The target is a MerR family transcriptional regulator from Alphaproteobacteria, possibly just one domain of it.

Target sequence: MRESDVVRTVEGLKRAELRRWVAAGWITPQRRDGETRFRQIDVARLSMIVQIRRDMRIAEDSMPLVLSLVDQVYGLRNELRHLAEAIEAQPEPVRRAITEHRRNRK

Starting binder: MPSLAEKLARLLSRNFGAPKERREGERDGYRYIELTFADTPTDYNYRVLLFEAPDPNKLAGIAIYVDPR

Predicted structure:
């Protein structure tokens, strides 16, 4: 999805805002075939940013913190999924040992 | 007027699904909102604590814990 398609698709998003947010690092689109492209996850992130800015009245100076939190939660959730998949791929004695080790680290 | 912590609690619930539990408390002099999310593909819960600052437009801190279900 190109920049013009994104501005048309995301209600309430202006092209100048999109460019400013990309420059500020709030959204990181892909570069493919020498062009800037936005994935479905990028569109979802833009919709969230628009909603936060307008519906929640969060100051622009606070937006990096807000987006960092969202990214950290997504990152943690993804890491938990990866860890669970790795544990499930192990034989049962190894899975059991991992579970007991985790409890003992408290 | 909702605090940033409350706004973030709503944002997390909207983007990551309804939490199985919401609690409020105090730790080290800071009030907090705690959201517990069940990660259905795994046997783990994760709890996100949003610590309120005196300025309602700011956050004092964030803690995330992982617990077995």
């Amino acid at each position: 999805m190109r920049e013009s398609d994104v501005v048309r698709t995301v209600e309430g998003l202006k092209r100048a805002e999109l460019r400013r947010w990309v420059a500020a690092g709030w959204i990181t689109p892909q570069r493919r075939d020498g062009e800037t492209r936005f994935r479905q996850i990028d569109v979802a992130r833009l919709s969230m940013i628009v909603q936060i800015r307008r519906d929640m009245r969060i100051a622009e100076d606070s937006m990096p913190l807000v987006l960092s939190l969202v990214d950290q939660v997504y990152g943690l959730r993804n890491e938990l999924r990866h860890l669970a998949e790795a544990i499930e791929a192990q034989p049962e004695p190894v899975r059991r040992a991992i579970t007991e080790h985790r409890r003992n680290r408290k | 007027m909702p605090s940033l912590a409350e706004k973030l609690a709503r944002l997390l619930s909207r983007n990551f699904g309804a939490p199985k539990e919401r609690r409020e408390g105090e730790r080290d002099g800071y009030r907090y909102i705690e959201l517990t999310f069940a990660d259905t593909p795994t046997d783990y819960n994760y709890r996100v604590l949003l610590f309120e600052a005196p300025d309602p437009n700011k956050l004092a801190g964030i803690a995330i814990y992982v617990d077995p279900r």

However plausible they look, all structures and binding effects here are computed predictions, not measurements.

Round 1 changes lysine 7 to alanine in the binder's first helix. The starting design has no reliable pose, so Lys7 has no assignable contacts. The predicted effect is weaker binding. The variant cannot be placed confidently either, leaving the drop unexplained.

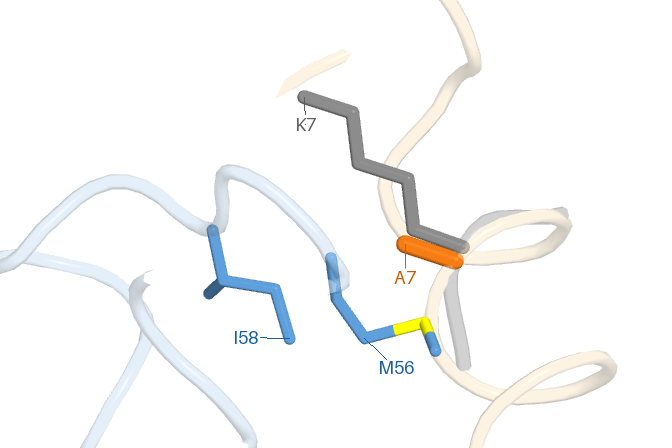
Lysine 7 to alanine near target Met56 and Ile58, with the old binder laid onto the new pose (old side chain gray, new orange, target residues blue). In every panel, a dashed line is a polar contact in that particular model; the text counts only contacts that most of the models share.

Round 2 pairs leucine 11 to methionine, in the same helix, with proline 68 to lysine in strand 4, again without known contacts. This variant is predicted to be a looser binder than the incumbent, still the starting design. Its pose remains uncertain, and neither change can be singled out.

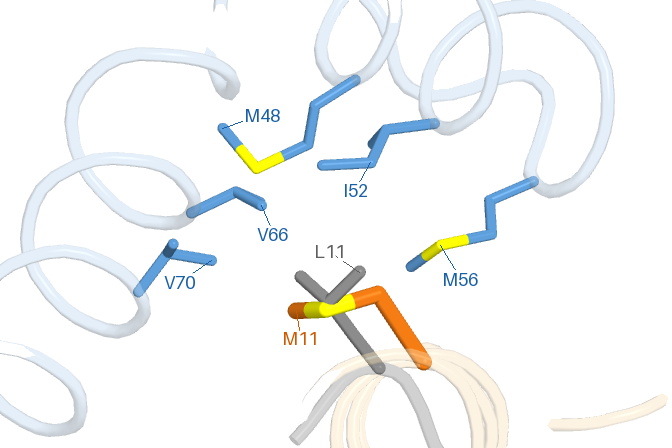
Leucine 11 to methionine, with target Met48, Ile52, Met56, Val66 and Val70.

Round 3 takes arginine 14 to glycine, also on the unplaced helix. The model estimates that binding stays about the same. Without a trustworthy pose, that says little about the position.

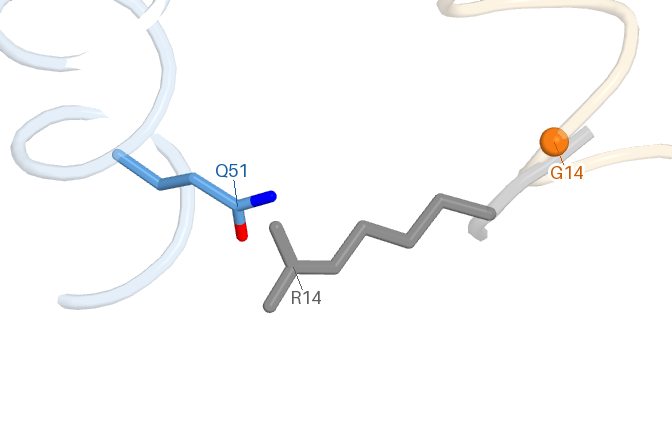
Arginine 14 to glycine, with target Gln51.

Round 4 combines aspartate 39 to glutamate in strand 2 with valine 48 to isoleucine in strand 3. Neither old residue has defined contacts. The predicted effect is much stronger binding, and this becomes the incumbent. A confident pose appears: Glu39 lies against target Arg77 and Leu80 and forms salt bridges with Arg77 and Arg81, while Ile48 grazes target Val73. Glutamate's extra methylene plausibly helps it reach the arginines, but neither change is tested alone.

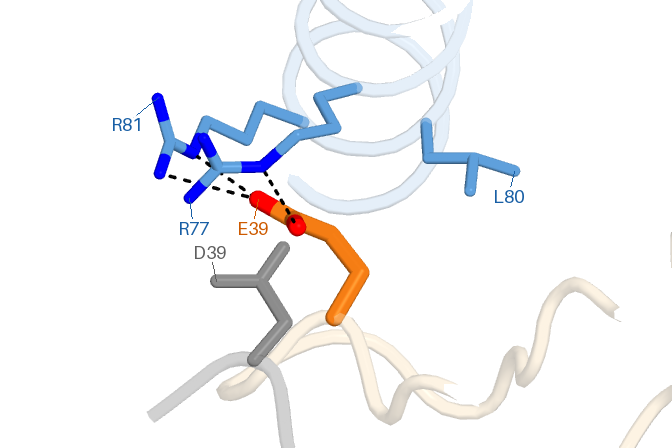
Aspartate 39 to glutamate, with target Arg77, Leu80 and Arg81.

Round 5 changes tyrosine 44 to arginine in strand 3. The tyrosine rests against target Leu80, Leu83 and Arg102, and hydrogen bonds to that arginine. The variant is expected to bind far more loosely than the incumbent. Arg44 only brushes target Ile87 and Thr99. Binder Tyr46 picks up Leu80, but Thr42 loses it, Glu39 stops packing against Arg77, and Asp43 loses its salt bridge to Arg102. Presumably the ring anchors this region, and a positive charge fits poorly among leucines and beside another arginine.

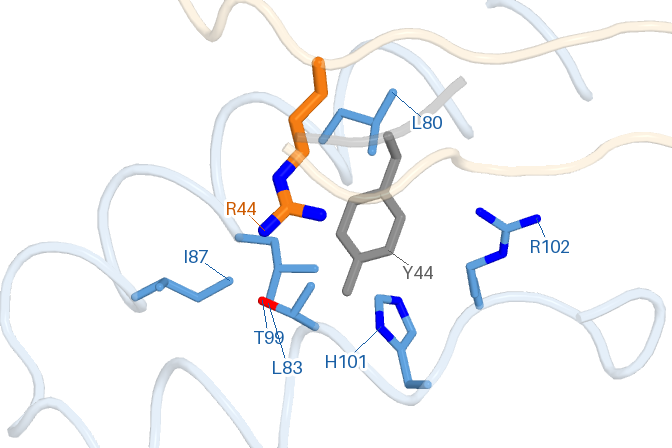
Tyrosine 44 to arginine, with target Leu80, Leu83, Ile87, Thr99, His101 and Arg102.

Round 6 makes three changes: methionine 1 to aspartate at the N-terminus, serine 13 to threonine in the helix, and threonine 42 to serine in a loop. Only Thr42 has steady contacts, with target Leu80 and Ala84. The model estimates improved binding, so all three carry forward. Asp1 lightly touches target Arg57, Thr13 makes no lasting contact, and Ser42 keeps only Leu80. An acid near Arg57 may help, though the contacts don't clearly account for the gain.

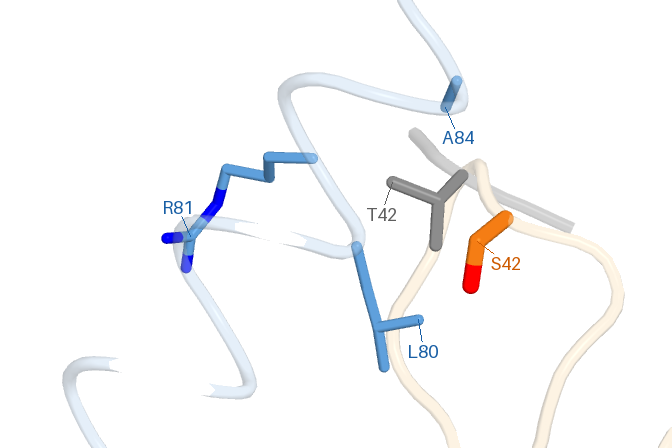
Threonine 42 to serine, with target Leu80, Arg81 and Ala84.

Round 7 changes leucine 12 to methionine, at a helix position that sits against target Leu69. The expected effect is neither stronger nor weaker binding, so leucine stays. Methionine keeps the same contact, suggesting that either medium-sized hydrophobic side chain serves.

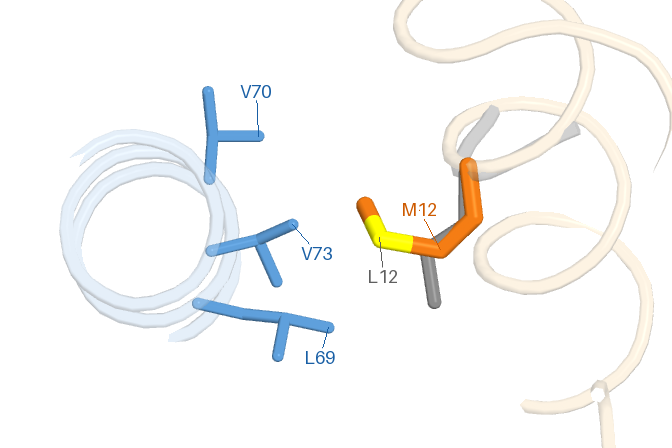
Leucine 12 to methionine, with target Leu69, Val70 and Val73.

Round 8 takes phenylalanine 16 to tyrosine. This helix residue nestles against target Val73, Tyr74 and Arg77. The variant is predicted to bind more loosely than the incumbent. Tyr16 retains Val73 and Arg77 but loses Tyr74, perhaps because the ring shifts to accommodate its polar hydroxyl.

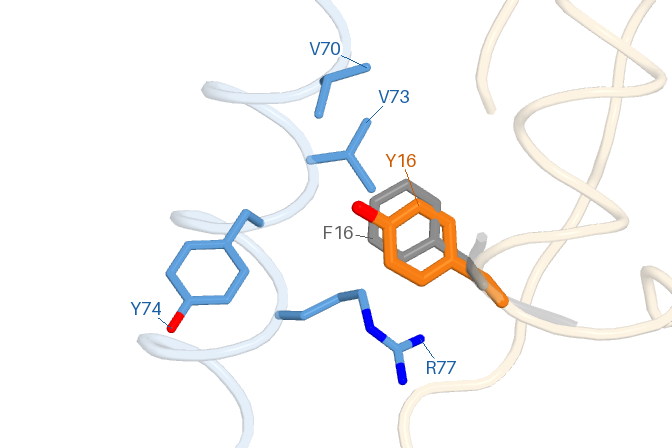
Phenylalanine 16 to tyrosine, with target Val70, Val73, Tyr74 and Arg77.

Round 9 changes aspartate 43 to glutamate, in the loop where the aspartate forms a salt bridge with target Arg102. The model estimates no real change in binding, and Asp43 stays. Glu43 merely skims Arg102, which suggests the bridge contributes little.

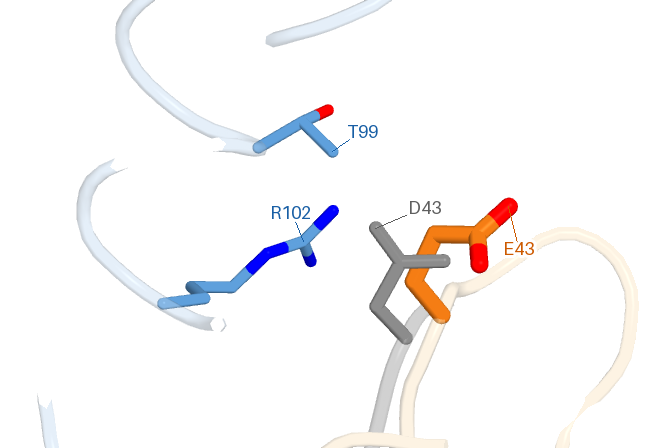
Aspartate 43 to glutamate, with target Thr99 and Arg102.

Round 10 changes asparagine 15 to leucine in the helix. The asparagine makes only glancing contact with target Met48, Val70 and Tyr74. The expected effect is stronger binding, and this is the new incumbent. Leu15 settles against Met48 and Val70. Those side chains offer an amide little to hydrogen bond with, so a similarly sized hydrocarbon probably suits them better.

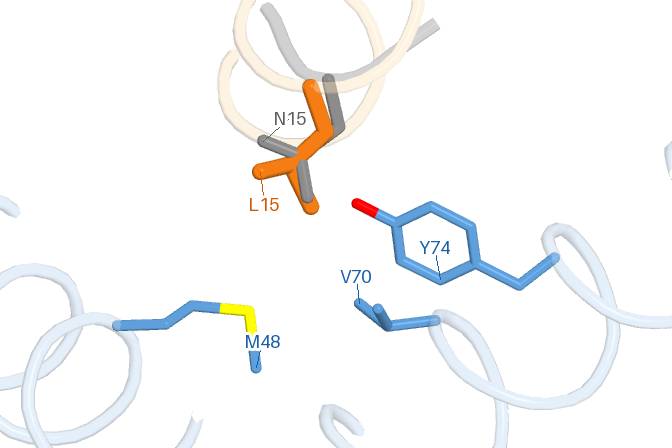
Asparagine 15 to leucine, with target Met48, Val70 and Tyr74.

Round 11 combines leucine 12 to tryptophan with phenylalanine 16 to isoleucine. Leu12 contacts target Leu69, and Phe16 contacts Val73, Tyr74 and Arg77. This variant is modelled as a far looser binder than the incumbent, and it no longer has a dependable pose. Tryptophan may be too bulky where leucine and methionine fit, or isoleucine may fail to replace the flat ring; the two cannot be separated.

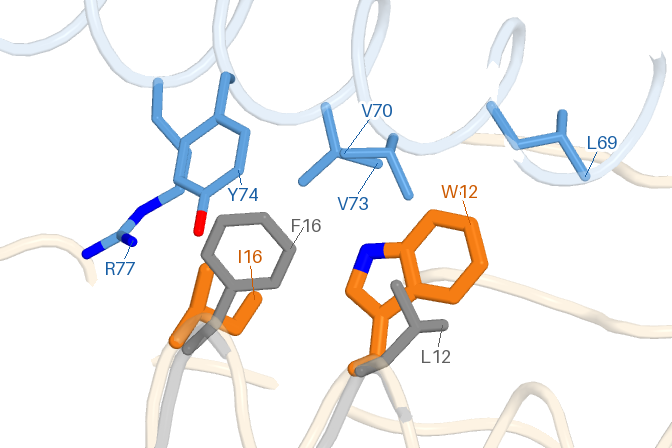
Leucine 12 to tryptophan and phenylalanine 16 to isoleucine, with target Leu69, Val70, Val73, Tyr74 and Arg77.

Round 12 pairs arginine 10 to isoleucine with aspartate 43 to glycine. Arg10, on the helix, grazes target Met56, while Asp43 lies against Arg102 and pairs with its charge. The model estimates about the same binding, so neither is kept. Ile10 packs against Met56, Gly43 makes no steady contact, and Glu39 loses its salt bridge to Arg77. A gain could be offsetting a loss, or both could be minor.

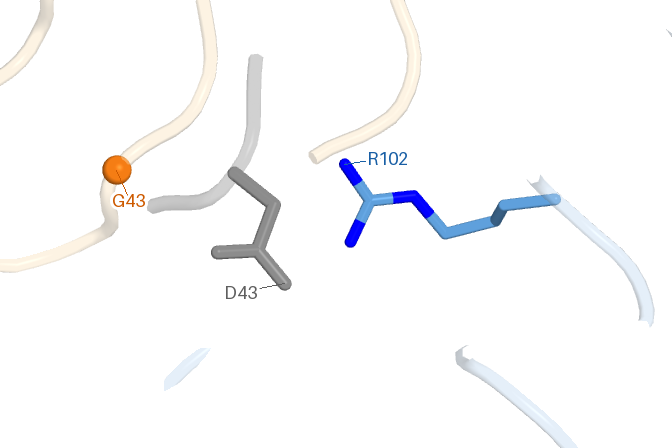
Aspartate 43 to glycine, with target Arg102.

Round 13 alters the loop with threonine 40 to proline, proline 41 to leucine and aspartate 43 to glycine. Thr40 has no stable contact, Pro41 brushes target Arg81 and Ala84, and Asp43 bridges to Arg102. The computed effect on binding is roughly nil, and the incumbent stands. Pro40 just reaches Arg77 and Leu41 leans on Arg81, while the Asp43–Arg102 and Glu39–Arg77 bridges disappear. This stretch seems tolerant of substitution.

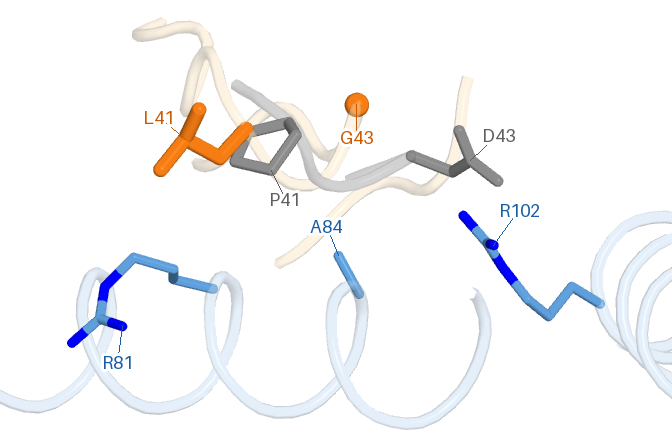
Proline 41 to leucine and aspartate 43 to glycine, with target Arg81, Ala84 and Arg102.

Round 14 tests aspartate 43 to glycine alone, removing the side chain that pairs with target Arg102. The variant is predicted to be on par with the incumbent and is not kept. Gly43 has no lasting contact, and the same two bridges vanish. Both appear dispensable, possibly because water competes well for exposed charges.

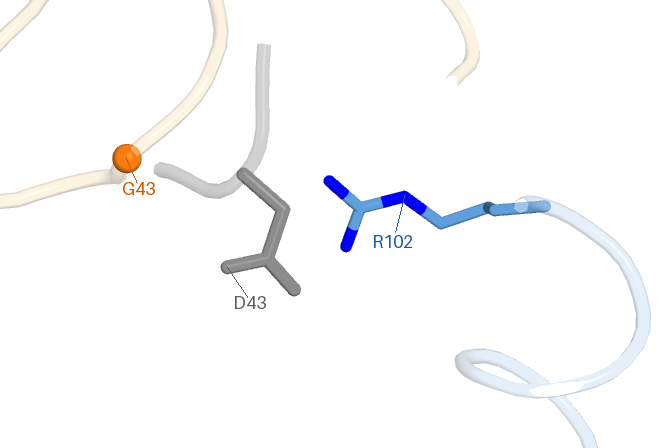
Aspartate 43 to glycine, with target Arg102.

Round 15 isolates arginine 10 to isoleucine, where the arginine lightly touches target Met56. The model estimates essentially unchanged binding, so Arg10 stays. Ile10 again packs against Met56, apparently for little benefit. Round 12 therefore looks like two neutral changes rather than a cancellation.

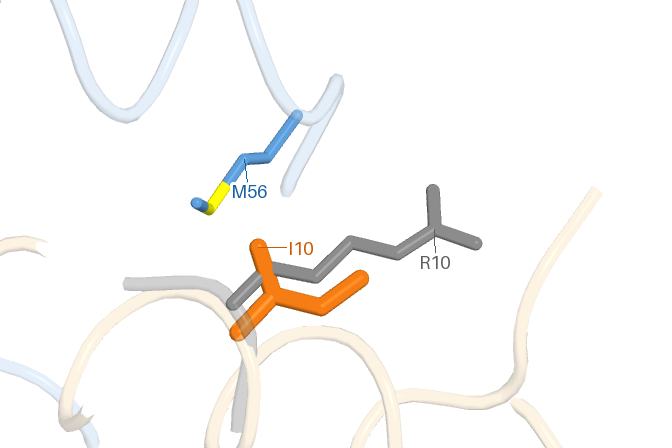
Arginine 10 to isoleucine, with target Met56.

Round 16 combines leucine 50 to isoleucine in strand 3 with isoleucine 64 to valine in strand 4. Leu50 grazes target Leu69, and Ile64 grazes Leu69, Gln72 and Leu76. The predicted effect is weaker binding. Ile50 has no steady contact, Val64 only brushes Leu76, and binder Ile62 comes away from target Leu65. Together, the altered branching and shorter side chain may loosen the sheet's fit.

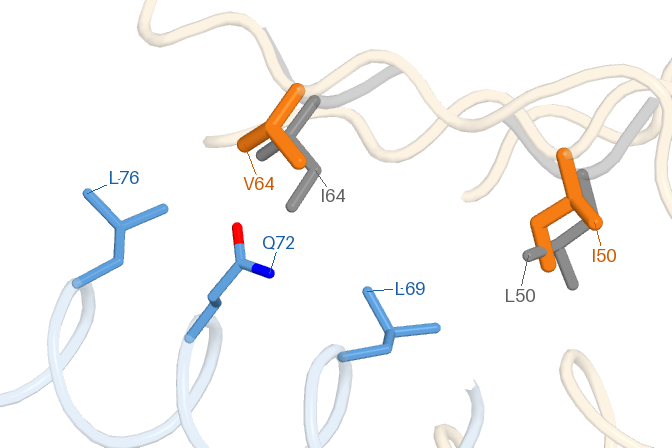
Leucine 50 to isoleucine and isoleucine 64 to valine, with target Leu69, Gln72 and Leu76.

The best design is the round 10 incumbent, with a confident pose and far better predicted binding than the start. It carries Asp1, Thr13, Leu15, Glu39, Ser42 and Ile48.

Final binder: DPSLAEKLARLLTRLFGAPKERREGERDGYRYIELTFAETPSDYNYRILLFEAPDPNKLAGIAIYVDPR

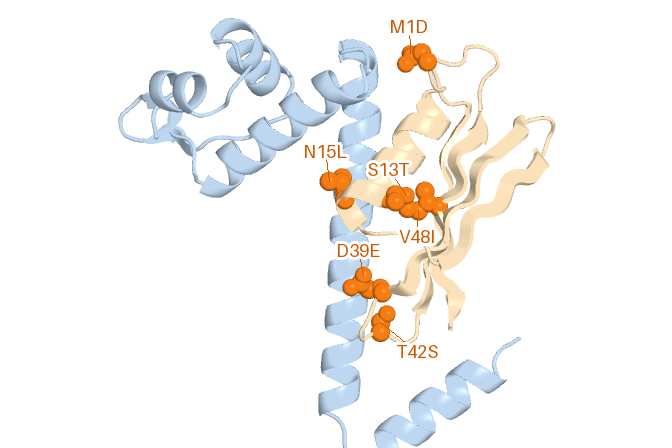
The final complex, with the target pale blue, the binder pale orange and side chains that differ from the start as orange spheres.

The predictions favor a binder that covers the target's hydrophobic helical surface with both helix and sheet. On the binder's helix, that means leucine at 15 for target Met48 and Val70, leucine or methionine at 12 for Leu69, and phenylalanine at 16 for Val73, Tyr74 and Arg77. Binder Leu4, Leu8 and Leu11 extend the modelled surface, while Lys7 hydrogen bonds to the backbone of target Met56 and Arg57.

On the sheet, the predictions favor tyrosine at 44 against target Leu80, Leu83 and Arg102, supported by binder Tyr46, Ile62 and Val66. Glutamate at 39, facing target Arg77 and Arg81, is worth retaining with its companion Ile48, although the Arg77 salt bridge seems optional. Binder positions 10 and 43 look forgiving. The predictions argue against arginine at 44, tyrosine at 16, alanine at 7, and the tested double changes at 11 and 68, 12 and 16, and 50 and 64.